# Designing a minibinder for a basic surface of a bacterial CHAD domain-containing protein

One arginine stood out in the binding site of this bacterial CHAD domain-containing protein. Set in a helix crowded with positive charge, it formed salt bridges with both the second and fourth helices of a 92-residue minibinder. All structures here were modeled, and every effect on binding should be read as a prediction, not a measurement.

Target sequence, possibly one domain of the full protein: MAKSPWQQVTDRFGSKEALVKELQGLVEKTDLFVKKFSEAKGLERVSNRKLLRLHRIAKEVQERFGSRAKLIDSILEIEKRAKDADYRKRFEKYTLGRLLDLHEAAERRVRRAEKRARPKA

Starting binder: SEEEELVEQASPEERELARQFATEQVSLDTRIALALLAGNNELAERYSRQLNRKSEEAYRILTQLNPGAYIVMQRAEERLDEEAEEILEELQ

That arginine was target R49, and its basic neighbors K50, R53 and R56 faced binder helix 4. Binder helices 2 and 3 met the target around R45 and S47, while helices 3 and 4 reached its N-terminus. Every substitution below was made in the binder, on the running best.

## The surface around target R45

The first variant combined S to Q at position 48, Y to N at position 59 and E to W at position 86. The serine had grazed target R45, the tyrosine had rested on target S4, and the glutamate had lain against target R98. Predicted binding was far weaker than for the starting design. No reliable pose emerged, so contacts could not explain the loss.

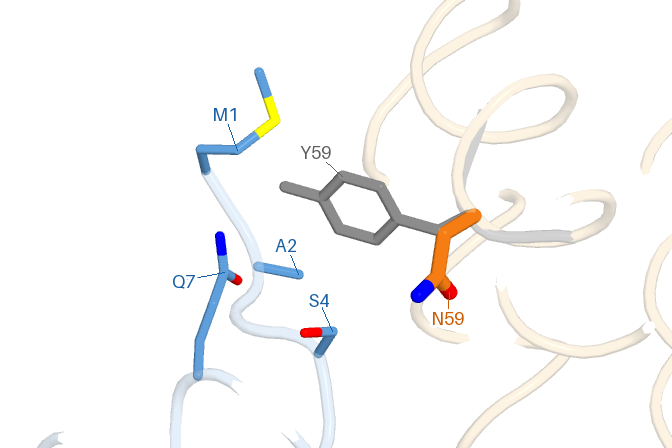
Y to N at position 59 is overlaid on the earlier pose, with the old side chain gray, the new one orange and target M1, A2, S4 and Q7 blue. Here and below, any dashes link polar atoms that lie close in one sampled model; the text counts only contacts that most of the models share.

S to Q at position 48 was then tested alone, replacing the serine at the edge of target R45. It came out behind in the prediction. The glutamine only brushed target R45 and S47, and the pose shifted, separating binder L36 from target G42 and binder L51 from target S47. The longer side chain probably lacked room.

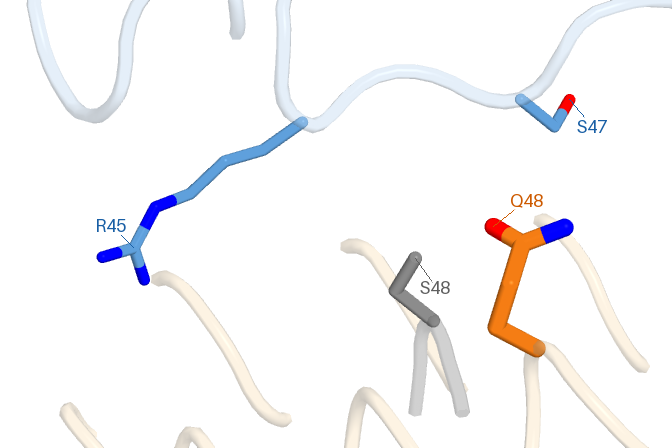
S to Q at position 48 is shown with target R45 and S47.

Next came I to T at position 32, L to I at position 36 and E to A at position 89. Binder I32 had grazed target R45 and V46, binder L36 had covered target G42 and R45, and binder E89 had engaged target Y94, T95 and R98. Predicted binding was essentially unchanged, and the starting design stayed. In a shifted pose, the threonine met target R45, the isoleucine target K41 and R45, and the alanine target V34. Salt bridges gained elsewhere may have offset those lost.

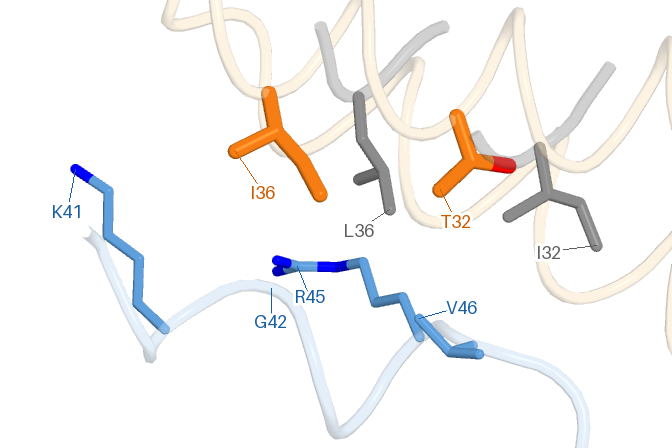
L to I at position 36 and I to T at position 32 appear with target K41, G42, R45 and V46.

E to G at position 45 replaced a glutamate that had formed a salt bridge with target R45. Predicted binding was stronger, and this became the running best. The glycine hardly touched the arginine, but binder I32 and A44 now packed against it and binder N41 hydrogen-bonded to it. Removing the side chain probably let the arginine settle closer, which may have been worth more than an exposed charge pair.

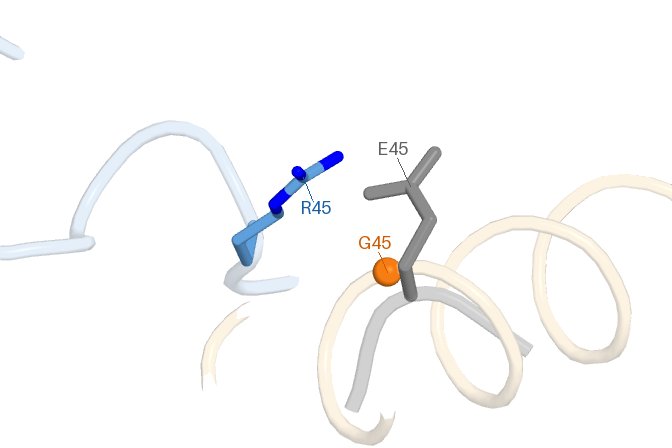
E to G at position 45 is shown beside target R45.

L to A at position 37 shortened a side chain that had leaned on target F37. The prediction scarcely moved, and the leucine was kept. The alanine made only glancing contact with target S38, suggesting that the hydrophobic contact it replaced had contributed little.

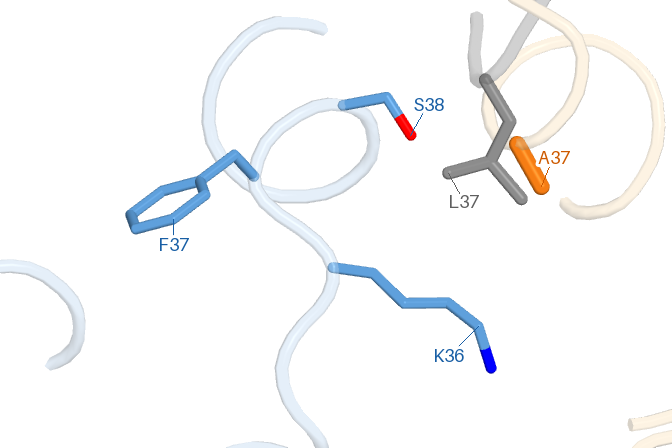
L to A at position 37 appears with target K36, F37 and S38.

S to Y at position 48 replaced a serine that by now lay against target R45 and hydrogen-bonded to its backbone. The substitution was expected to hurt badly. The tyrosine still touched that arginine and hydrogen-bonded to target K16, but binder L36, N41 and A44 lost contacts with the arginine. As with glutamine, bulk seemed to spoil a close fit.

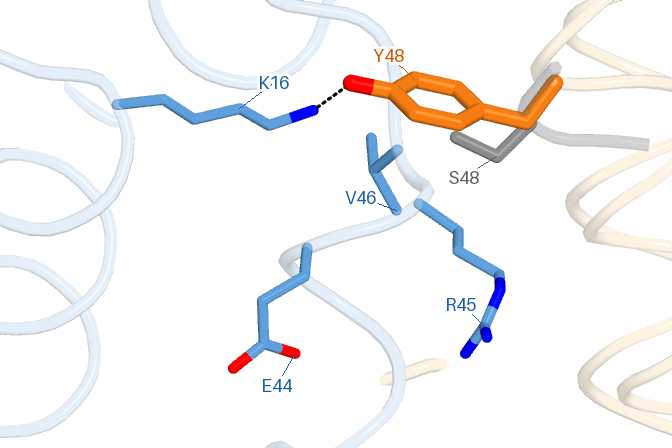
S to Y at position 48 is shown among target K16, E44, R45 and V46.

## The target's basic helix

One variant joined Y to L at position 70, D to E at position 81 and E to A at position 89. The tyrosine had touched target A2 and S4, the aspartate had paired with target R49 and R53, and the glutamate had hydrogen-bonded to the backbone of target T95. Predicted binding was weaker. Binder E81 paired with target R49 and K50, while the leucine and alanine made little contact. Contacts around target R45 were also lost, and no single substitution could be blamed.

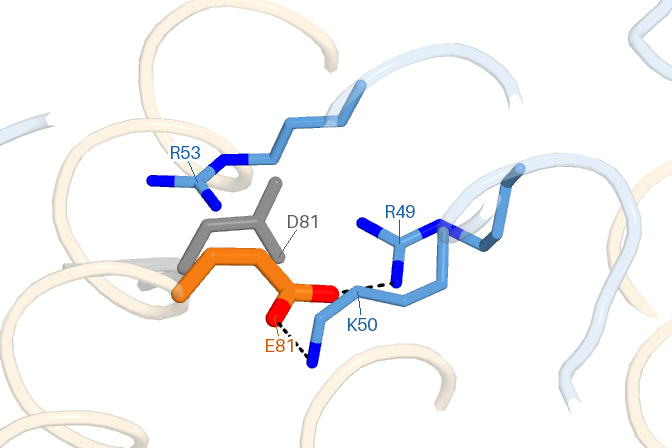
D to E at position 81 appears with target R49, K50 and R53.

Another combined G to D at position 45, Y to S at position 59 and E to A at position 77. The old residues had, respectively, grazed target R45, rested on target S4 and formed a salt bridge with target R49. The variant came out about level in the prediction and was not kept. The aspartate paired with target R45, the serine hydrogen-bonded to the backbone of target S4, and the alanine nearly lost touch with target R49. Binder Q25 and L51 gained packing on that last arginine, perhaps in compensation.

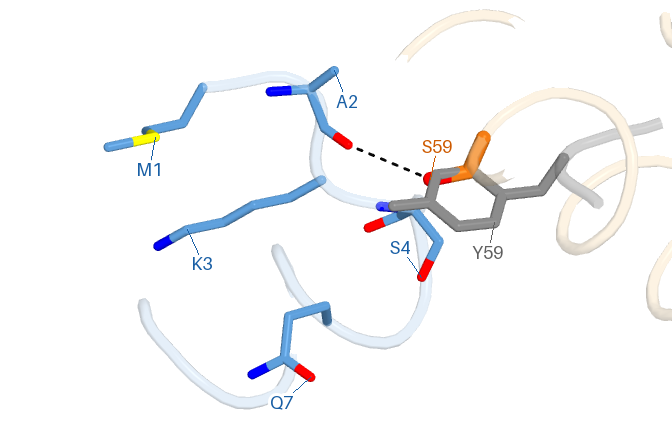
Y to S at position 59 is shown with target M1, A2, K3, S4 and Q7.

E to G at position 85 removed a carboxylate that had bridged target K50 and R53. This variant fell far behind in the prediction. The glycine merely skimmed target T95. Losing the salt bridges was the likely cause, although glycine can also destabilize a helix.

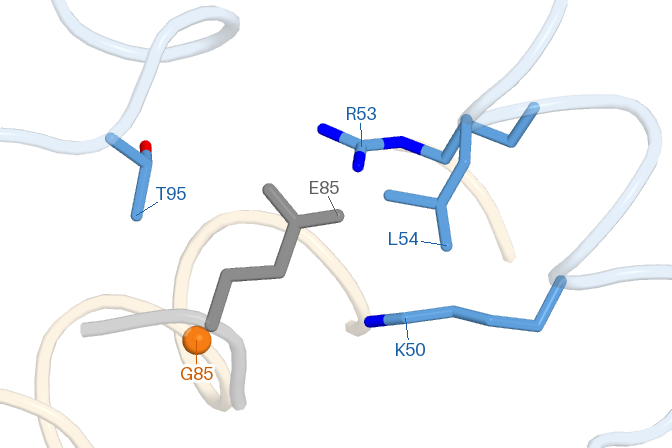
E to G at position 85 appears with target K50, R53, L54 and T95.

V to F at position 26, Y to D at position 59 and D to E at position 81 were tried together. The valine had brushed target R49, the tyrosine had touched target S4, and the aspartate had paired with target R49 and R53. Predicted binding was much weaker. The binder took a different pose, with its F26 on target F37, its D59 on target P5 and its E81 paired with target K50. The rearrangement obscured each substitution's share.

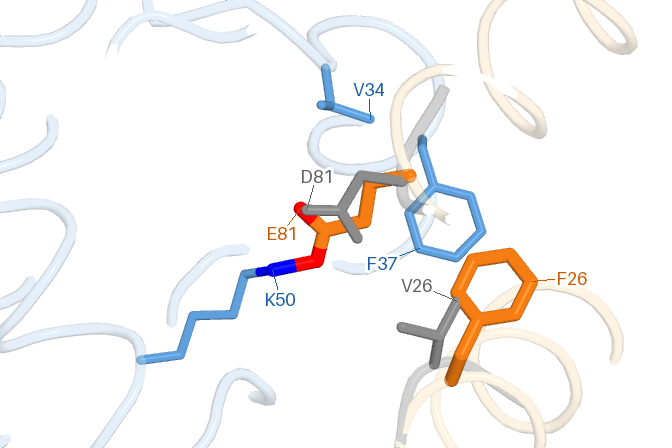
D to E at position 81 and V to F at position 26 are shown with target V34, F37 and K50, with the old binder overlaid on the new pose.

## The target's V46–S47 loop and N-terminus

I to Q at position 32 put an amide where isoleucine had pressed against target R45. The variant came out ahead in the prediction and became the running best, retaining binder G45. The glutamine lay against target V46 and hydrogen-bonded to the backbone of target S47, while binder S48 gained hydrogen bonds to the backbone of both. Some contacts elsewhere were lost, but a polar side chain probably suited the loop's exposed peptide groups.

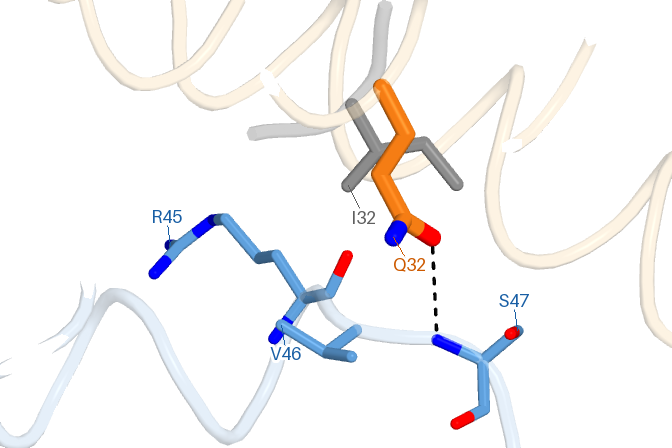
I to Q at position 32 appears with target R45, V46 and S47.

E to H at position 56 changed a residue that had hydrogen-bonded to target S4 and the backbone of target W6. Predicted binding was far weaker. The histidine found no lasting partner, and binder Q32 lost its loop contacts. A carboxylate suits the free backbone amides at the start of a helix, where target W6 sat, and histidine probably could not fill that role.

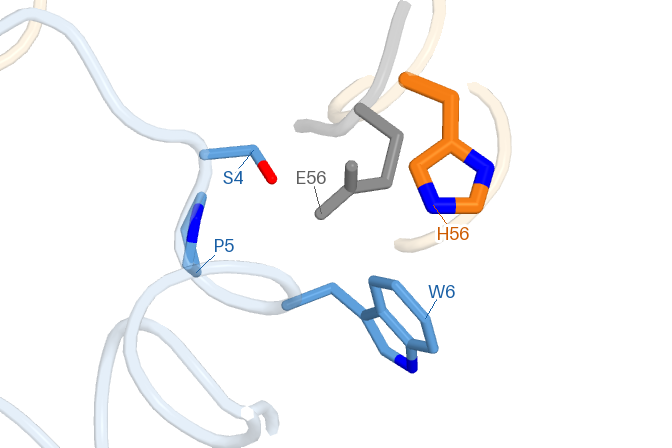
E to H at position 56 is shown with target S4, P5 and W6.

The next variant carried Q to L at position 25, Y to F at position 70 and E to V at position 77. The glutamine had touched target R49, the tyrosine had touched target A2, and the glutamate had paired with target R49. Together the substitutions were expected to hurt severely, and the binder could not be placed reliably. Stripping polar partners from the arginine was a plausible cause, but was not isolated.

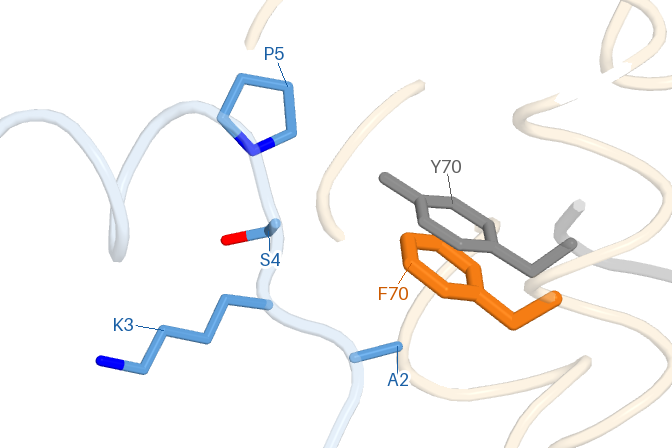
Y to F at position 70 appears with target A2, K3, S4 and P5.

## The acidic face of binder helix 4

E to Y at position 82 replaced a glutamate lying near the similarly charged target D101. Predicted binding was weaker, even though the tyrosine removed that apparent repulsion and packed against target R53 and G97. The contacts did not explain this result, though negative charge may have been useful near so basic a surface.

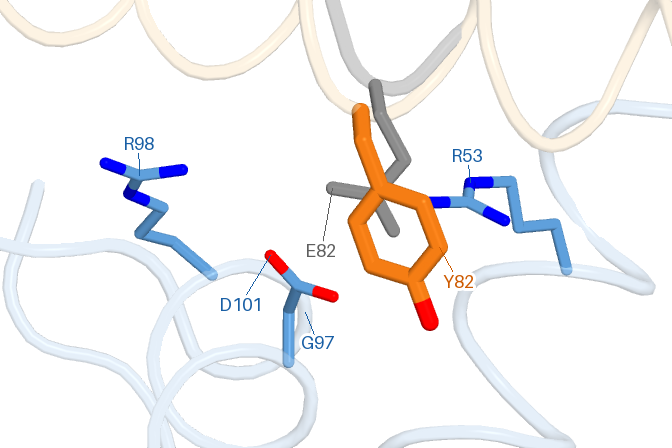
E to Y at position 82 is shown with target R53, G97, R98 and D101.

E to K at position 85 reversed the charge of the residue paired with target K50 and R53. The prediction put this variant far behind. The lysine sat close to the positive target R53, and binder E78 lost its salt bridge to target R56. Since lysine is comfortable in helices, this and the glycine result together pointed to a need for the acid itself.

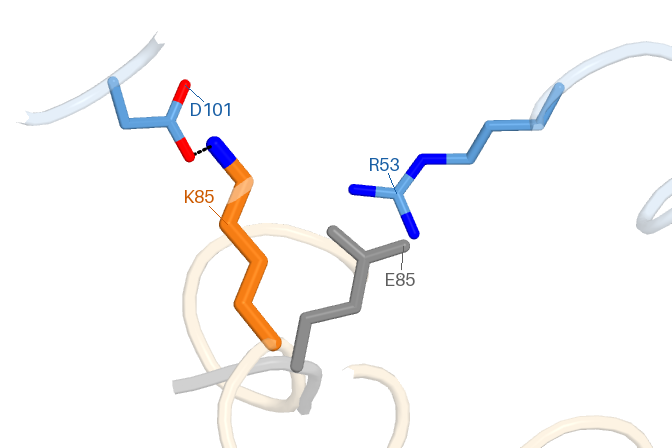
E to K at position 85 appears with target R53 and D101, with the old binder overlaid on the new pose.

E to S at position 89 shortened a side chain that had rested on target T95. Predicted binding stayed about the same, and the running best was retained. The serine touched target Y94 and hydrogen-bonded to the backbone of target T95, so this end of the helix apparently did not need a charge.

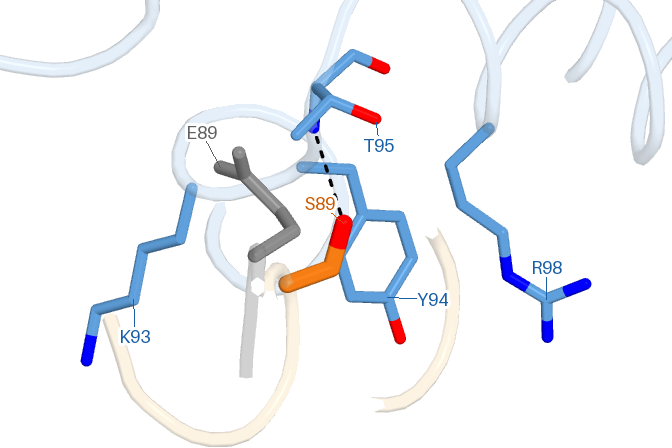
E to S at position 89 is shown with target K93, Y94, T95 and R98, with the old binder overlaid on the new pose.

D to S at position 81 replaced an aspartate that had paired with target R49 and lain against target R53. Binding was predicted to be much weaker. The serine kept the contact with target R53 but could not form the salt bridge, which was probably the main loss.

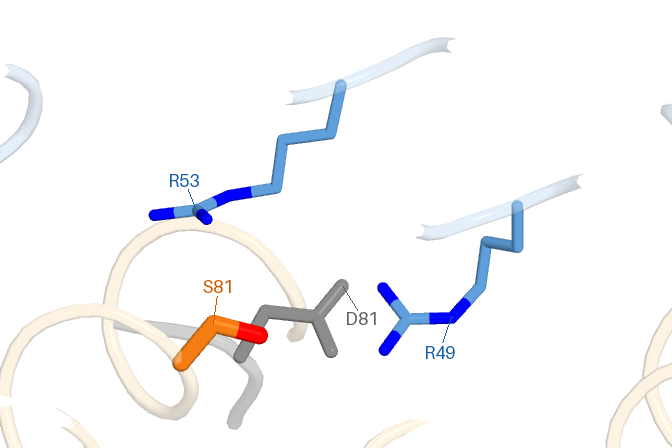
D to S at position 81 appears with target R49 and R53.

## The flanks at target A2 and V34

Y to L at position 59 replaced a tyrosine that had stretched along target A2, K3 and S4 and hydrogen-bonded to the backbone of the first. The substitution was expected to hurt. Leucine touched the same residues without the hydrogen bond, and the contacts of binder Q32 rearranged. A polar group may have mattered here, consistent with the hydrogen-bonding serine in the earlier, level variant.

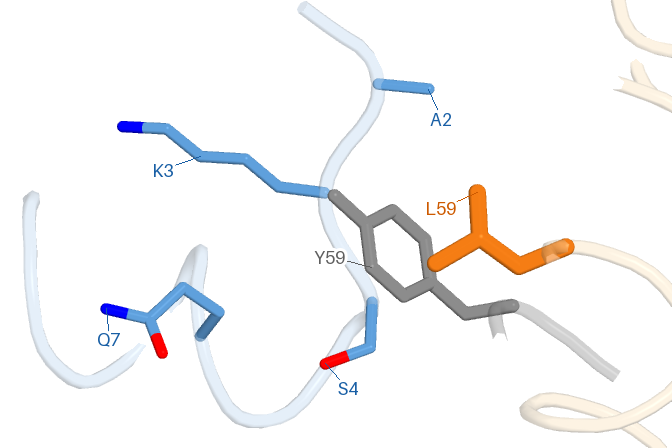
Y to L at position 59 is shown with target A2, K3, S4 and Q7.

L to A at position 51, L to E at position 80 and E to L at position 89 were made together. Binder L51 had touched target S47 and R49, binder L80 had lacked a steady partner, and binder E89 had rested on target T95. Predicted binding was stronger, and all three substitutions were kept. The alanine only grazed target S47, the new glutamate made no lasting contact, and the new leucine met target V34. Binder D29 also regained a hydrogen bond to target S47. Extra room at the loop, added hydrophobic packing or relocated charge could each have contributed.

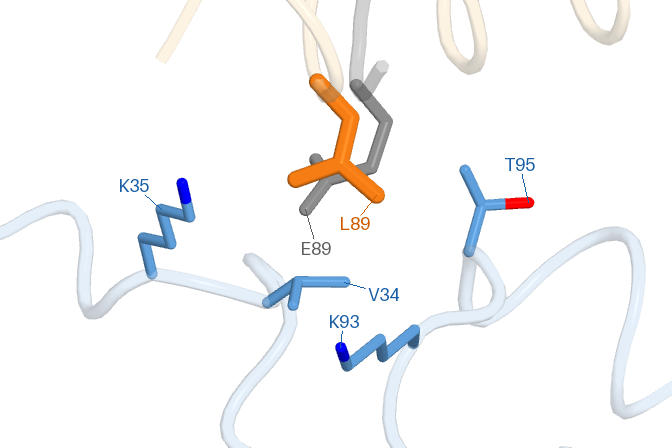
E to L at position 89 appears with target V34, K35, K93 and T95.

## The whole interface

That last variant was the best overall, with far stronger predicted binding than the start and a confidently modeled interface. It differed from the starting binder by carrying Q32, G45, A51, E80 and L89.

Final binder: SEEEELVEQASPEERELARQFATEQVSLDTRQALALLAGNNELAGRYSRQANRKSEEAYRILTQLNPGAYIVMQRAEEREDEEAEEILLELQ

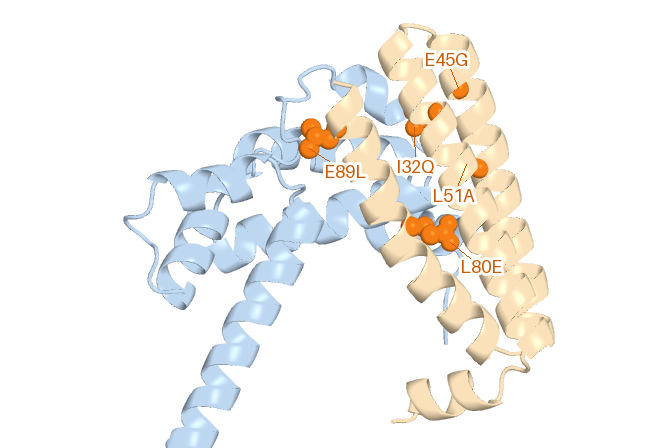
The final complex shows the target in pale blue and the binder in pale orange, with side chains that differ from the start as orange spheres.

The predictions favored acids facing the target's basic helix, most clearly binder D81 against target R49 and binder E85 against target K50 and R53. Binder D29, E77 and E78 added to that network, although none was tested alone. At the target's N-terminus, the predictions favored glutamate at binder position 56 and tyrosine over leucine at position 59, both hydrogen-bonding to backbone.

Around target R45, V46 and S47, they favored small or polar binder residues: glycine at position 45, serine at 48 and glutamine at 32. Binder positions 37 and 89 appeared tolerant, and binder A51, E80 and L89 were supported only as a set. The substitutions to avoid, as modeled, were those adding bulk at position 48 or removing the acid at position 56, 81, 85 or, less severely, 82.